Engineer: The target is a DUF6455 domain-containing protein from Rhodobacterales, possibly just one domain of it: MEDHGNLSMHFWLAQGMARTIGVNVNQALNEGQIGRGEFSELIARCCHCDRSDTCMTWMGQQVSGAEALPGWCALKDRFEALRELA

The starting binder is a nanobody: QVQLQESGGGLVQAGGSLRLSCAASGQISIIDAMGWFRQAPGKEREFVALIFLSDGSTYYADSVQGRFTISRDNAETTVYLQMNSLKPEDTAVYYCAAMPDVSLAPGGRLFYWGQGTQVTVSS

Backbone model:
């Protein structure tokens, strides 16, 4: 994989951001709370986000989780909605 | 549990180079990626670089892109950070980080941390 090796990065970032607010993306996919097509679109949004450094830095500062995702995160609204379904 | 041991820090003049090493041990099978963060005096810890162990893909913070190179030794689960063209603003404690598959890690843990190694770049 060329520069699209960033897919591994952004896939991990997305799962990590969700986990900081208590959302397990694999579980949500398996339970049908989010479809695979929609999740693919979320990863594509994350891949186009210029804030990967900020995202990694922010997650590295979270000791015990967070009550909300940062306002700059493109996945914030969708992952917070998934948390409400749980 | 994952244990991380950093080495290679030190004092170097601006423009110089250093190579950091980090060896992982313990439950290393759950680790997706390894990388480096750094914390300068009076600042928050910040991301520097990472490498995914499965495919070798790498990612760098903008501030180090083109100057730092992360690599790995497949045989020993050891990662290296080659730091070239060092600047005084690179002065920090550098922490090795291991990033697990969050679905496998206890409690959804995002990072395992090393104890840190000091890098000081003098002008």
């Amino acid at each position: 994989m060329e520069d699209h090796g960033n897919l591994s990065m952004h896939f991990w970032l997305a799962q990590g951001m969700a986990r900081t607010i208590g959302v397990n993306v694999n579980q949500a996919l398996n339970e049908g709370q989010i479809g695979r097509g929609e999740f693919s679109e979320l990863i594509a949004r994350c891949c186009h986000c210029d804030r990967s450094d900020t995202c990694m830095t922010w997650m590295g500062q979270q000791v015990s989780g967070a009550e909300a995702l940062p306002g700059w995160c493109a996945l914030k609204d969708r992952f917070e909605a998934l948390r409400e379904l749980a | 549990q994952v244990q991380l041991q950093e080495s290679g820090g030190g004092l170097v003049q601006a423009g110089g180079s250093l190579r950091l090493s980090c060896a992982a041990s313990g439950q290393i099978s759950i680790i997706d990626a390894m990388g480096w963060f750094r914390q300068a005096p009076g600042k928050e810890r910040e991301f520097v670089a990472l490498i995914f162990l499965s495919d070798g893909s790498t990612y760098y913070a903008d501030s180090v892109q083109g100057r730092f190179t992360i690599s790995r030794d497949n045989a020993e689960t050891t990662v290296y950070l080659q730091m070239n063209s060092l600047k005084p603003e690179d002065t920090a404690v550098y922490y090795c980080a291991a990033m697990p598959d969050v679905s496998l890690a206890p409690g959804g843990r995002l990072f395992y941390w090393g104890q840190g190694t000091q890098v000081t770049v003098s002008s």

How does it sit?

Analyst: All structures and binding effects here come from computation, not from laboratory measurement. Numbering is sequential along each chain, with no antibody scheme. The nanobody lies against a mostly helical face. Its CDR3 covers the target's Trp12, Gln15, Arg19 and Met59, while CDR2 meets Asn6, Ser8 and Met9. The framework joins in, with Phe37 and Phe47 against target Met56 and Glu44 hydrogen-bonding to target Gln61.

Engineer: The first trial pairs M99Q and S103Q in CDR3. Met99 rests on target Trp12 and Met56, and Ser103 grazes target Asn26.

Analyst: The pair is predicted to diminish binding. Gln99 keeps Trp12 but loses Met56, and Gln103 still only grazes Asn26. A polar amide may suit that greasy patch poorly, though neither edit is isolated.

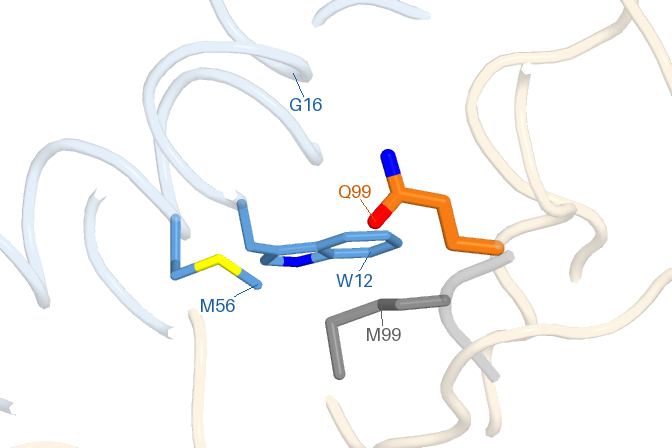
M99Q is shown with the old side chain gray, the new one orange, and target Trp12, Gly16 and Met56 blue. Only one of the repeated predictions is pictured each time, with dashes for its possible hydrogen bonds; some don't hold up in repeat predictions, and the text doesn't count them.

Engineer: What about F111L alone? This CDR3 phenylalanine lies against target Trp12, Met56, Met59 and Gly60.

Analyst: Computed binding goes down. Leu111 only brushes Met59 and Gly60, and binder Arg45 loses its backbone hydrogen bond to target Gln61. Leucine is hydrophobic too, but seems too small to span the patch.

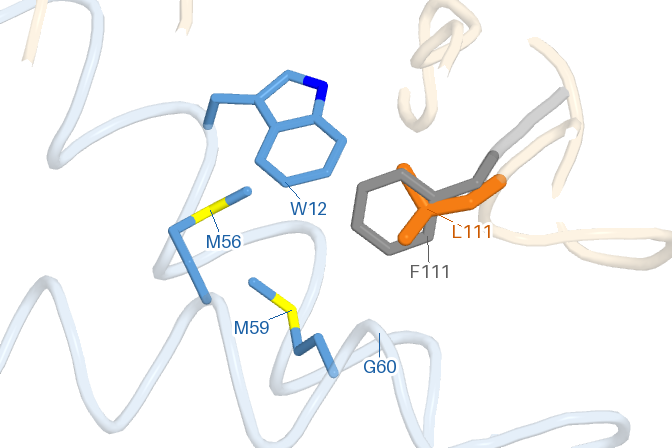
F111L is shown among target Trp12, Met56, Met59 and Gly60.

Engineer: And F111L with S57H? Besides that same ring, it replaces a CDR2 serine that skims target Ser8.

Analyst: The predicted effect is strongly negative, and the model finds no reliable pose. The drop exceeds that of F111L alone, so histidine probably adds harm in this combination, but there are no contacts to show how.

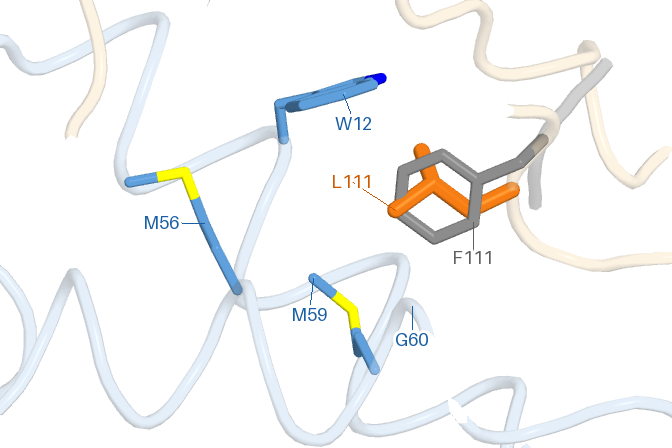
The F111L edit of this pair is shown with target Trp12, Met56, Met59 and Gly60.

Engineer: Next come V102L and S103F. Val102 touches target Trp12, Gln15 and Arg19, while Ser103 hardly reaches Asn26.

Analyst: Together they are expected to enhance affinity, and this becomes the incumbent. Leu102 keeps valine's partners and adds a backbone hydrogen bond to Arg19, while Phe103 settles against Gln15 and Asn26. The larger side chains plausibly cover more surface, though the credit can't be divided.

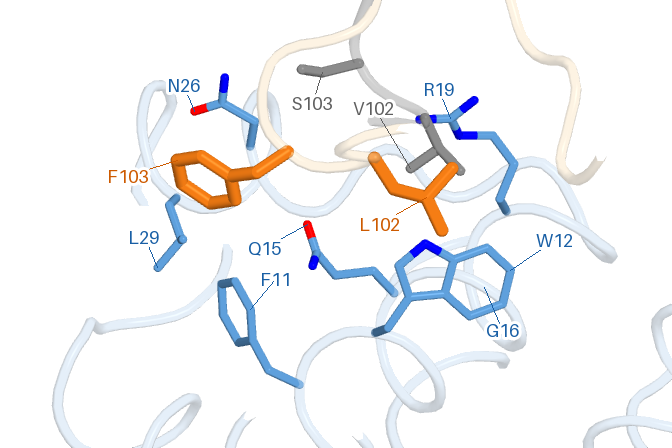
V102L and S103F are shown near target Trp12, Gln15, Arg19 and Asn26.

Engineer: On that incumbent, what do Y59F and L102E do? Tyr59 in CDR2 contacts target Asn6 and Met9, and Leu102 sits on Trp12, Gln15 and Arg19.

Analyst: This variant is less likely to bind, by the model. Phe59 retains only Met9, and Glu102 only Arg19. Glutamate could complement arginine's charge, but losing the nonpolar cover on Trp12 may matter more.

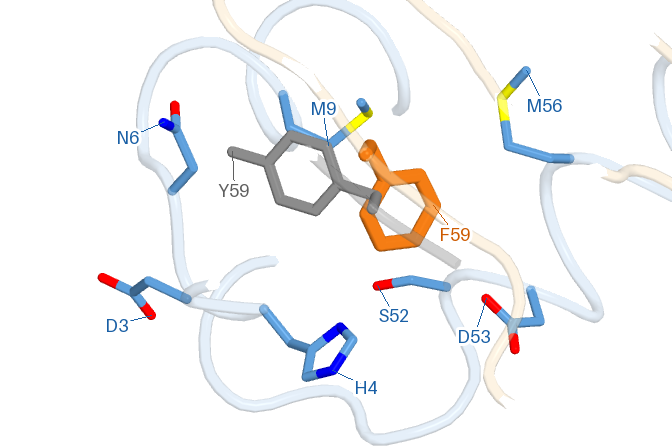
Y59F is shown near target Asn6, Met9 and Ser52.

Engineer: How about M99V with F111L? Both old residues touch target Trp12 and Met56, and Phe111 also reaches Met59 and Gly60.

Analyst: They are expected to reduce affinity. Each shorter side chain holds only Trp12, which likely leaves the methionines less well covered. F111L is unfavorable by itself, so valine's share is unclear.

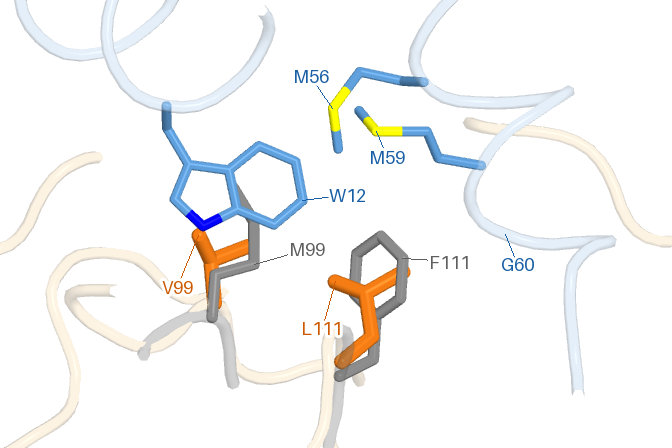
M99V and F111L are shown with target Trp12, Met56, Met59 and Gly60.

Engineer: Now S57D and L110D. Ser57 grazes target Ser8, and Leu110 in CDR3 nestles against target Trp12, Gly16, Arg19 and Met59.

Analyst: Computed binding goes down sharply. Asp57 still grazes Ser8, but Asp110 loses all of leucine's partners and only skims target Val63. Binder Pro100 also loses its backbone hydrogen bond to Trp12. The likely cause is the cost of burying a charge in a largely nonpolar site, though S57D may contribute.

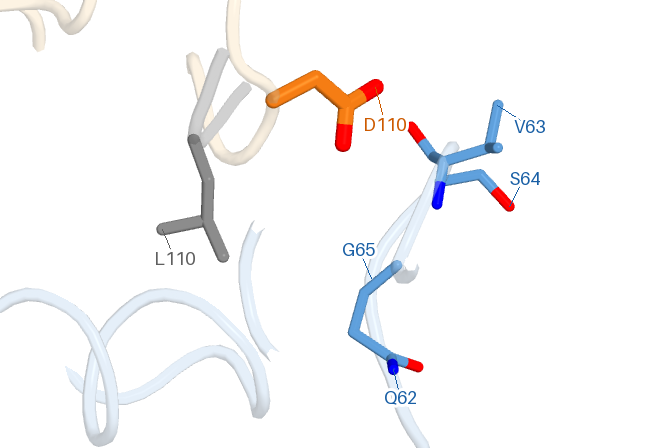
L110D is shown near target Gln62, Val63 and Ser64, with the old binder laid onto the new pose.

Engineer: What of L102Y alone? The leucine lies on target Trp12, Gln15 and Arg19, with a backbone hydrogen bond to the arginine.

Analyst: The predicted effect is negative. Tyr102 touches all three and target Gly16 too, but the hydrogen bond goes, as do CDR2 contacts with target Ser8. The bulkier ring may nudge the whole binder out of position.

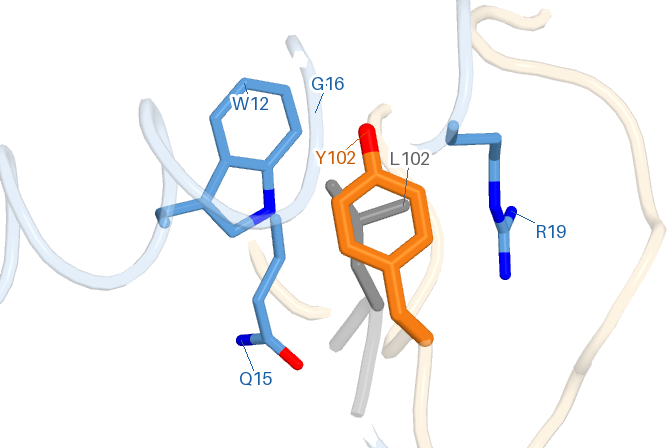
L102Y is shown with target Trp12, Gln15, Gly16 and Arg19.

Engineer: Take L50G with F111W. Leu50 in CDR2 contacts target Met9 and Met56, and Phe111 spans Trp12, Met56, Met59 and Gly60.

Analyst: That is predicted to diminish binding greatly, with no dependable pose. Glycine could leave a cavity and tryptophan could crowd its site, but the two effects can't be separated.

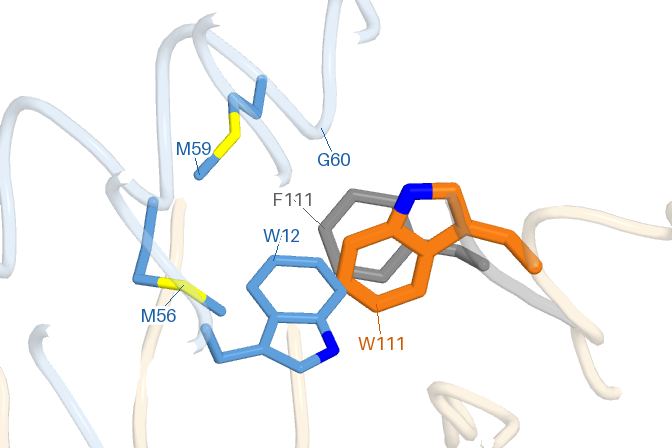
F111W is shown with target Trp12, Met56, Met59 and Gly60, the variant laid onto the incumbent's pose.

Engineer: And Y59D with A105P? Tyr59 touches target Asn6 and Met9, while Ala105 in CDR3 brushes target Arg19.

Analyst: Computed binding is about level, so the incumbent stays. Asp59 keeps Met9 and trades Asn6 for a hydrogen bond to target Ser52, and Pro105 has no stable contact. Gains and losses may cancel.

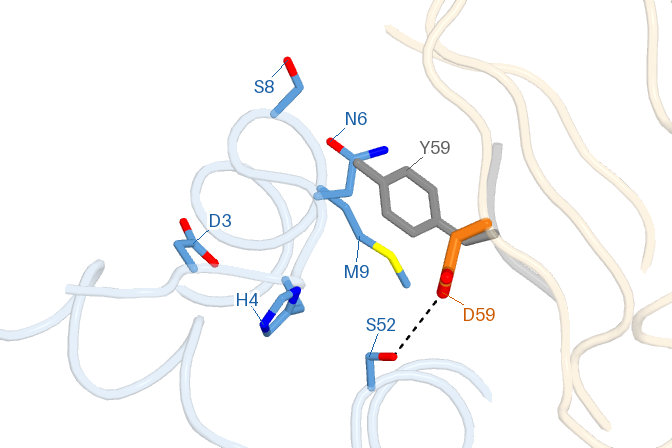
Y59D is shown near target Asn6, Met9 and Ser52.

Engineer: What happens with F52I and F103Y? Phe52 in CDR2 covers target Ser8, Met9 and Trp12, and Phe103 meets Gln15 and Asn26.

Analyst: By the model, the result is less likely to bind. Ile52 keeps only Met9, and Tyr103 only Asn26. Losing a ring against Trp12 is a plausible cause, but the added hydroxyl could also interfere.

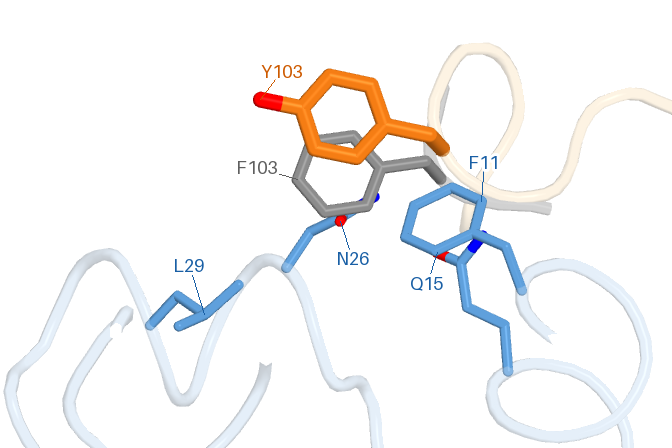
F103Y is shown with target Phe11, Gln15, Asn26 and Leu29.

Engineer: Then Y59L alone, again replacing the tyrosine on target Asn6 and Met9?

Analyst: It is predicted to boost binding, and is carried forward in the new incumbent. Leu59 gives up Asn6 and sits against Met9 and target Ser52. A compact nonpolar side chain may fit between them better than a ring does.

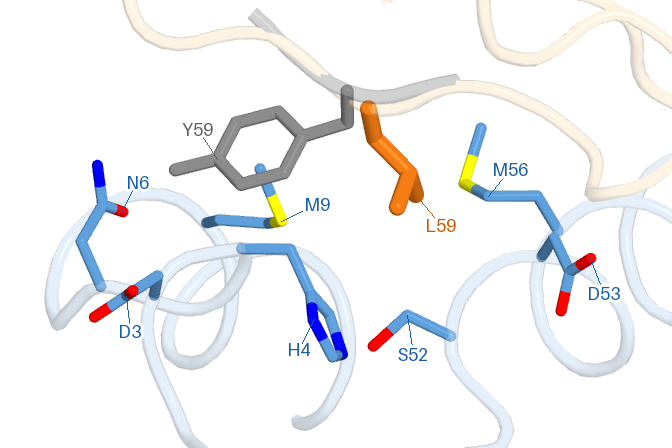
Y59L is shown near target Asn6, Met9 and Ser52.

Engineer: What about F103H with F111L? Phe103 now touches target Phe11, Gln15, Asn26 and Leu29, with backbone hydrogen bonds to Gln15 and Asn26. Phe111 still spans Trp12, Met56, Met59 and Gly60.

Analyst: Expect the pair to reduce affinity. His103 contacts and hydrogen-bonds to Asn26 alone, and Leu111 has only glancing contacts. F111L could account for the decline, so histidine can't be judged separately.

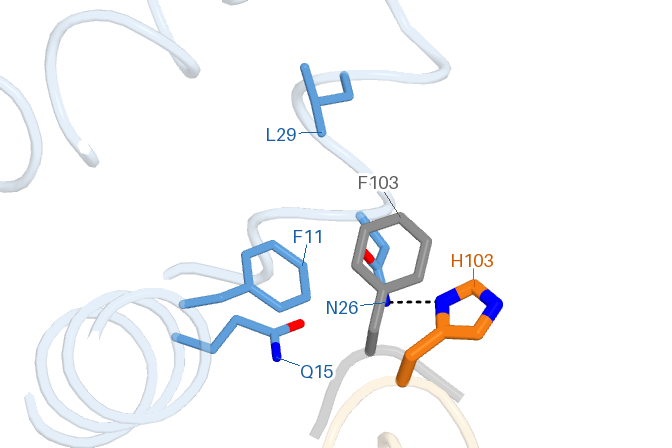
F103H is shown with target Phe11, Gln15, Asn26 and Leu29.

Engineer: Consider A33P and D55H. Ala33 in CDR1 has no lasting contact, and Asp55 in CDR2 skims target Asn6 and Ser8.

Analyst: The predicted effect is neutral, and neither is kept. Pro33 reaches target Trp12, and His55 hydrogen-bonds to Ser8. But binder Phe52 leaves Ser8, and Leu102 and Phe103 each lose a backbone hydrogen bond, perhaps offsetting the gains.

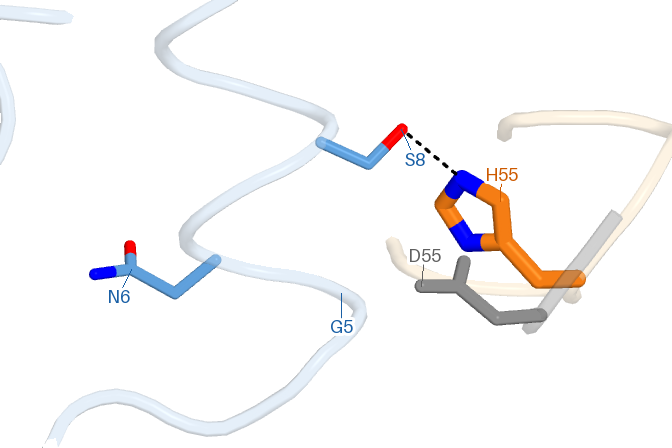
D55H is shown beside target Gly5, Asn6 and Ser8.

Engineer: And F103V alone, removing the ring from target Phe11, Gln15, Asn26 and Leu29?

Analyst: Computed binding hardly moves, and the incumbent stands. Val103 touches only Phe11, so the contacts don't explain the result. The ring appears dispensable, despite its many neighbors.

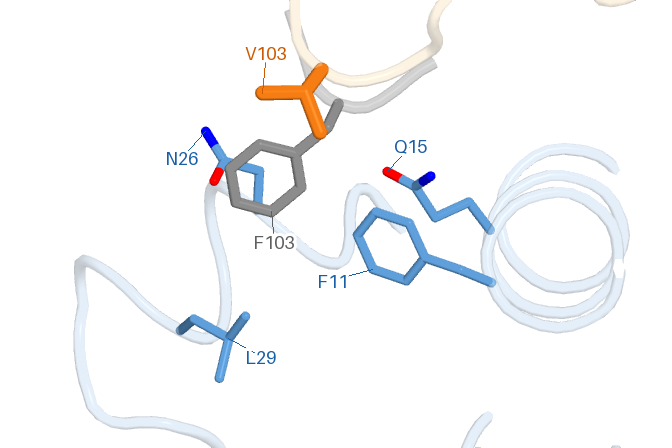
F103V is shown with target Phe11, Gln15, Asn26 and Leu29.

Engineer: What does P106S do? This CDR3 proline makes a backbone hydrogen bond to target Arg19.

Analyst: It is expected to leave affinity much the same, so proline stays. Ser106 merely brushes Arg19 and target Asn24, and binder Gly108 also loses its hydrogen bond to Arg19. Those bonds may be worth little, since water can replace them at an exposed edge.

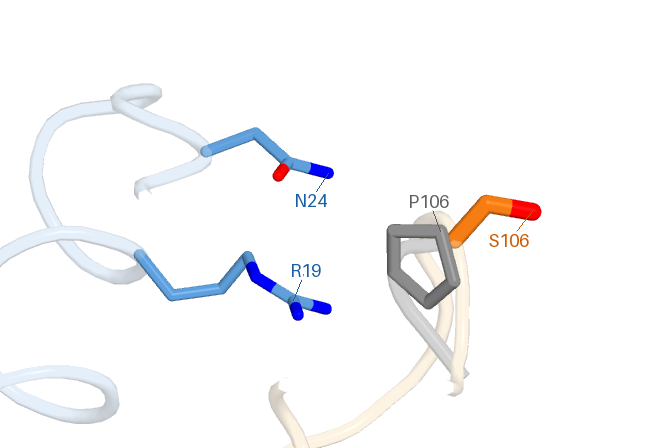
P106S is shown near target Arg19 and Asn24.

Engineer: How do G107R and G108P fare? In CDR3, Gly107 grazes target Arg19, and Gly108 bonds to it through the backbone.

Analyst: Computed binding goes up, and both join the incumbent. Pro108 rests against Arg19, while Arg107 has no consistent target contact. Binder Leu102 and Leu110 stop packing against Arg19, so contacts alone don't explain the gain. Replacing two flexible glycines may steady the loop, though neither edit is tested alone.

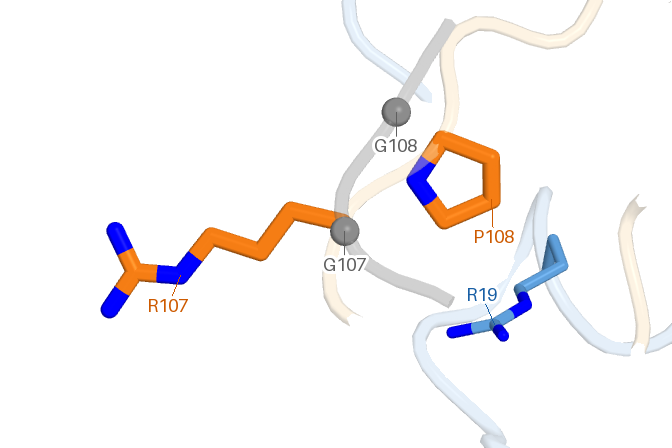
G107R and G108P are shown beside target Arg19.

Engineer: Which design comes out best overall?

Analyst: The one carrying Y59L, V102L, S103F, G107R and G108P: QVQLQESGGGLVQAGGSLRLSCAASGQISIIDAMGWFRQAPGKEREFVALIFLSDGSTLYADSVQGRFTISRDNAETTVYLQMNSLKPEDTAVYYCAAMPDLFLAPRPRLFYWGQGTQVTVSS

It is far more likely to bind than the starting design, by the model, and its predicted interface is confident.

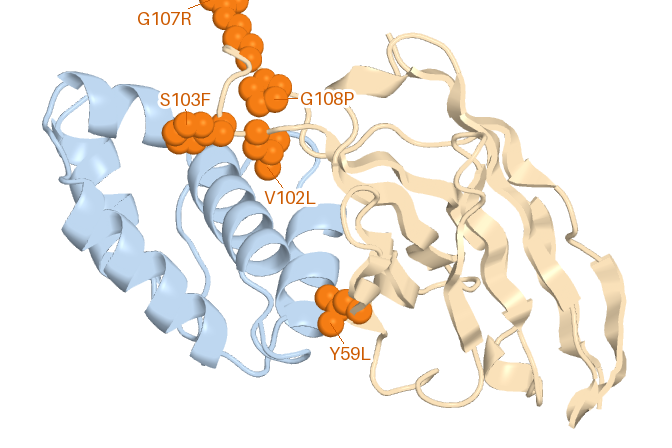
The whole final complex is shown with the target pale blue, the binder pale orange, and side chains that differ from the start as orange spheres.

Engineer: So what does this target want from a binder?

Analyst: The predictions favor nonpolar cover of the target's Met9, Trp12, Met56 and Met59, with side chains of the proper size. On the binder, that means phenylalanine at 111 and leucine at 59 and 102. Met99, Leu110, Leu50 and Phe52 look worth keeping, though they change only in paired edits. Framework Phe37, Phe47 and Glu44 hold the other side of the interface and go untested. Near target Arg19, the predictions favor Arg107 with Pro108 over two glycines, and tolerate valine at 103 or serine at 106.

They argue against shrinking Phe111 to leucine or enlarging Leu102 to tyrosine and, less certainly, against acidic residues at 102 or 110 and substitutions at Ser57. Close fit around the target's tryptophan and methionines seems to matter more than added contacts at the rim.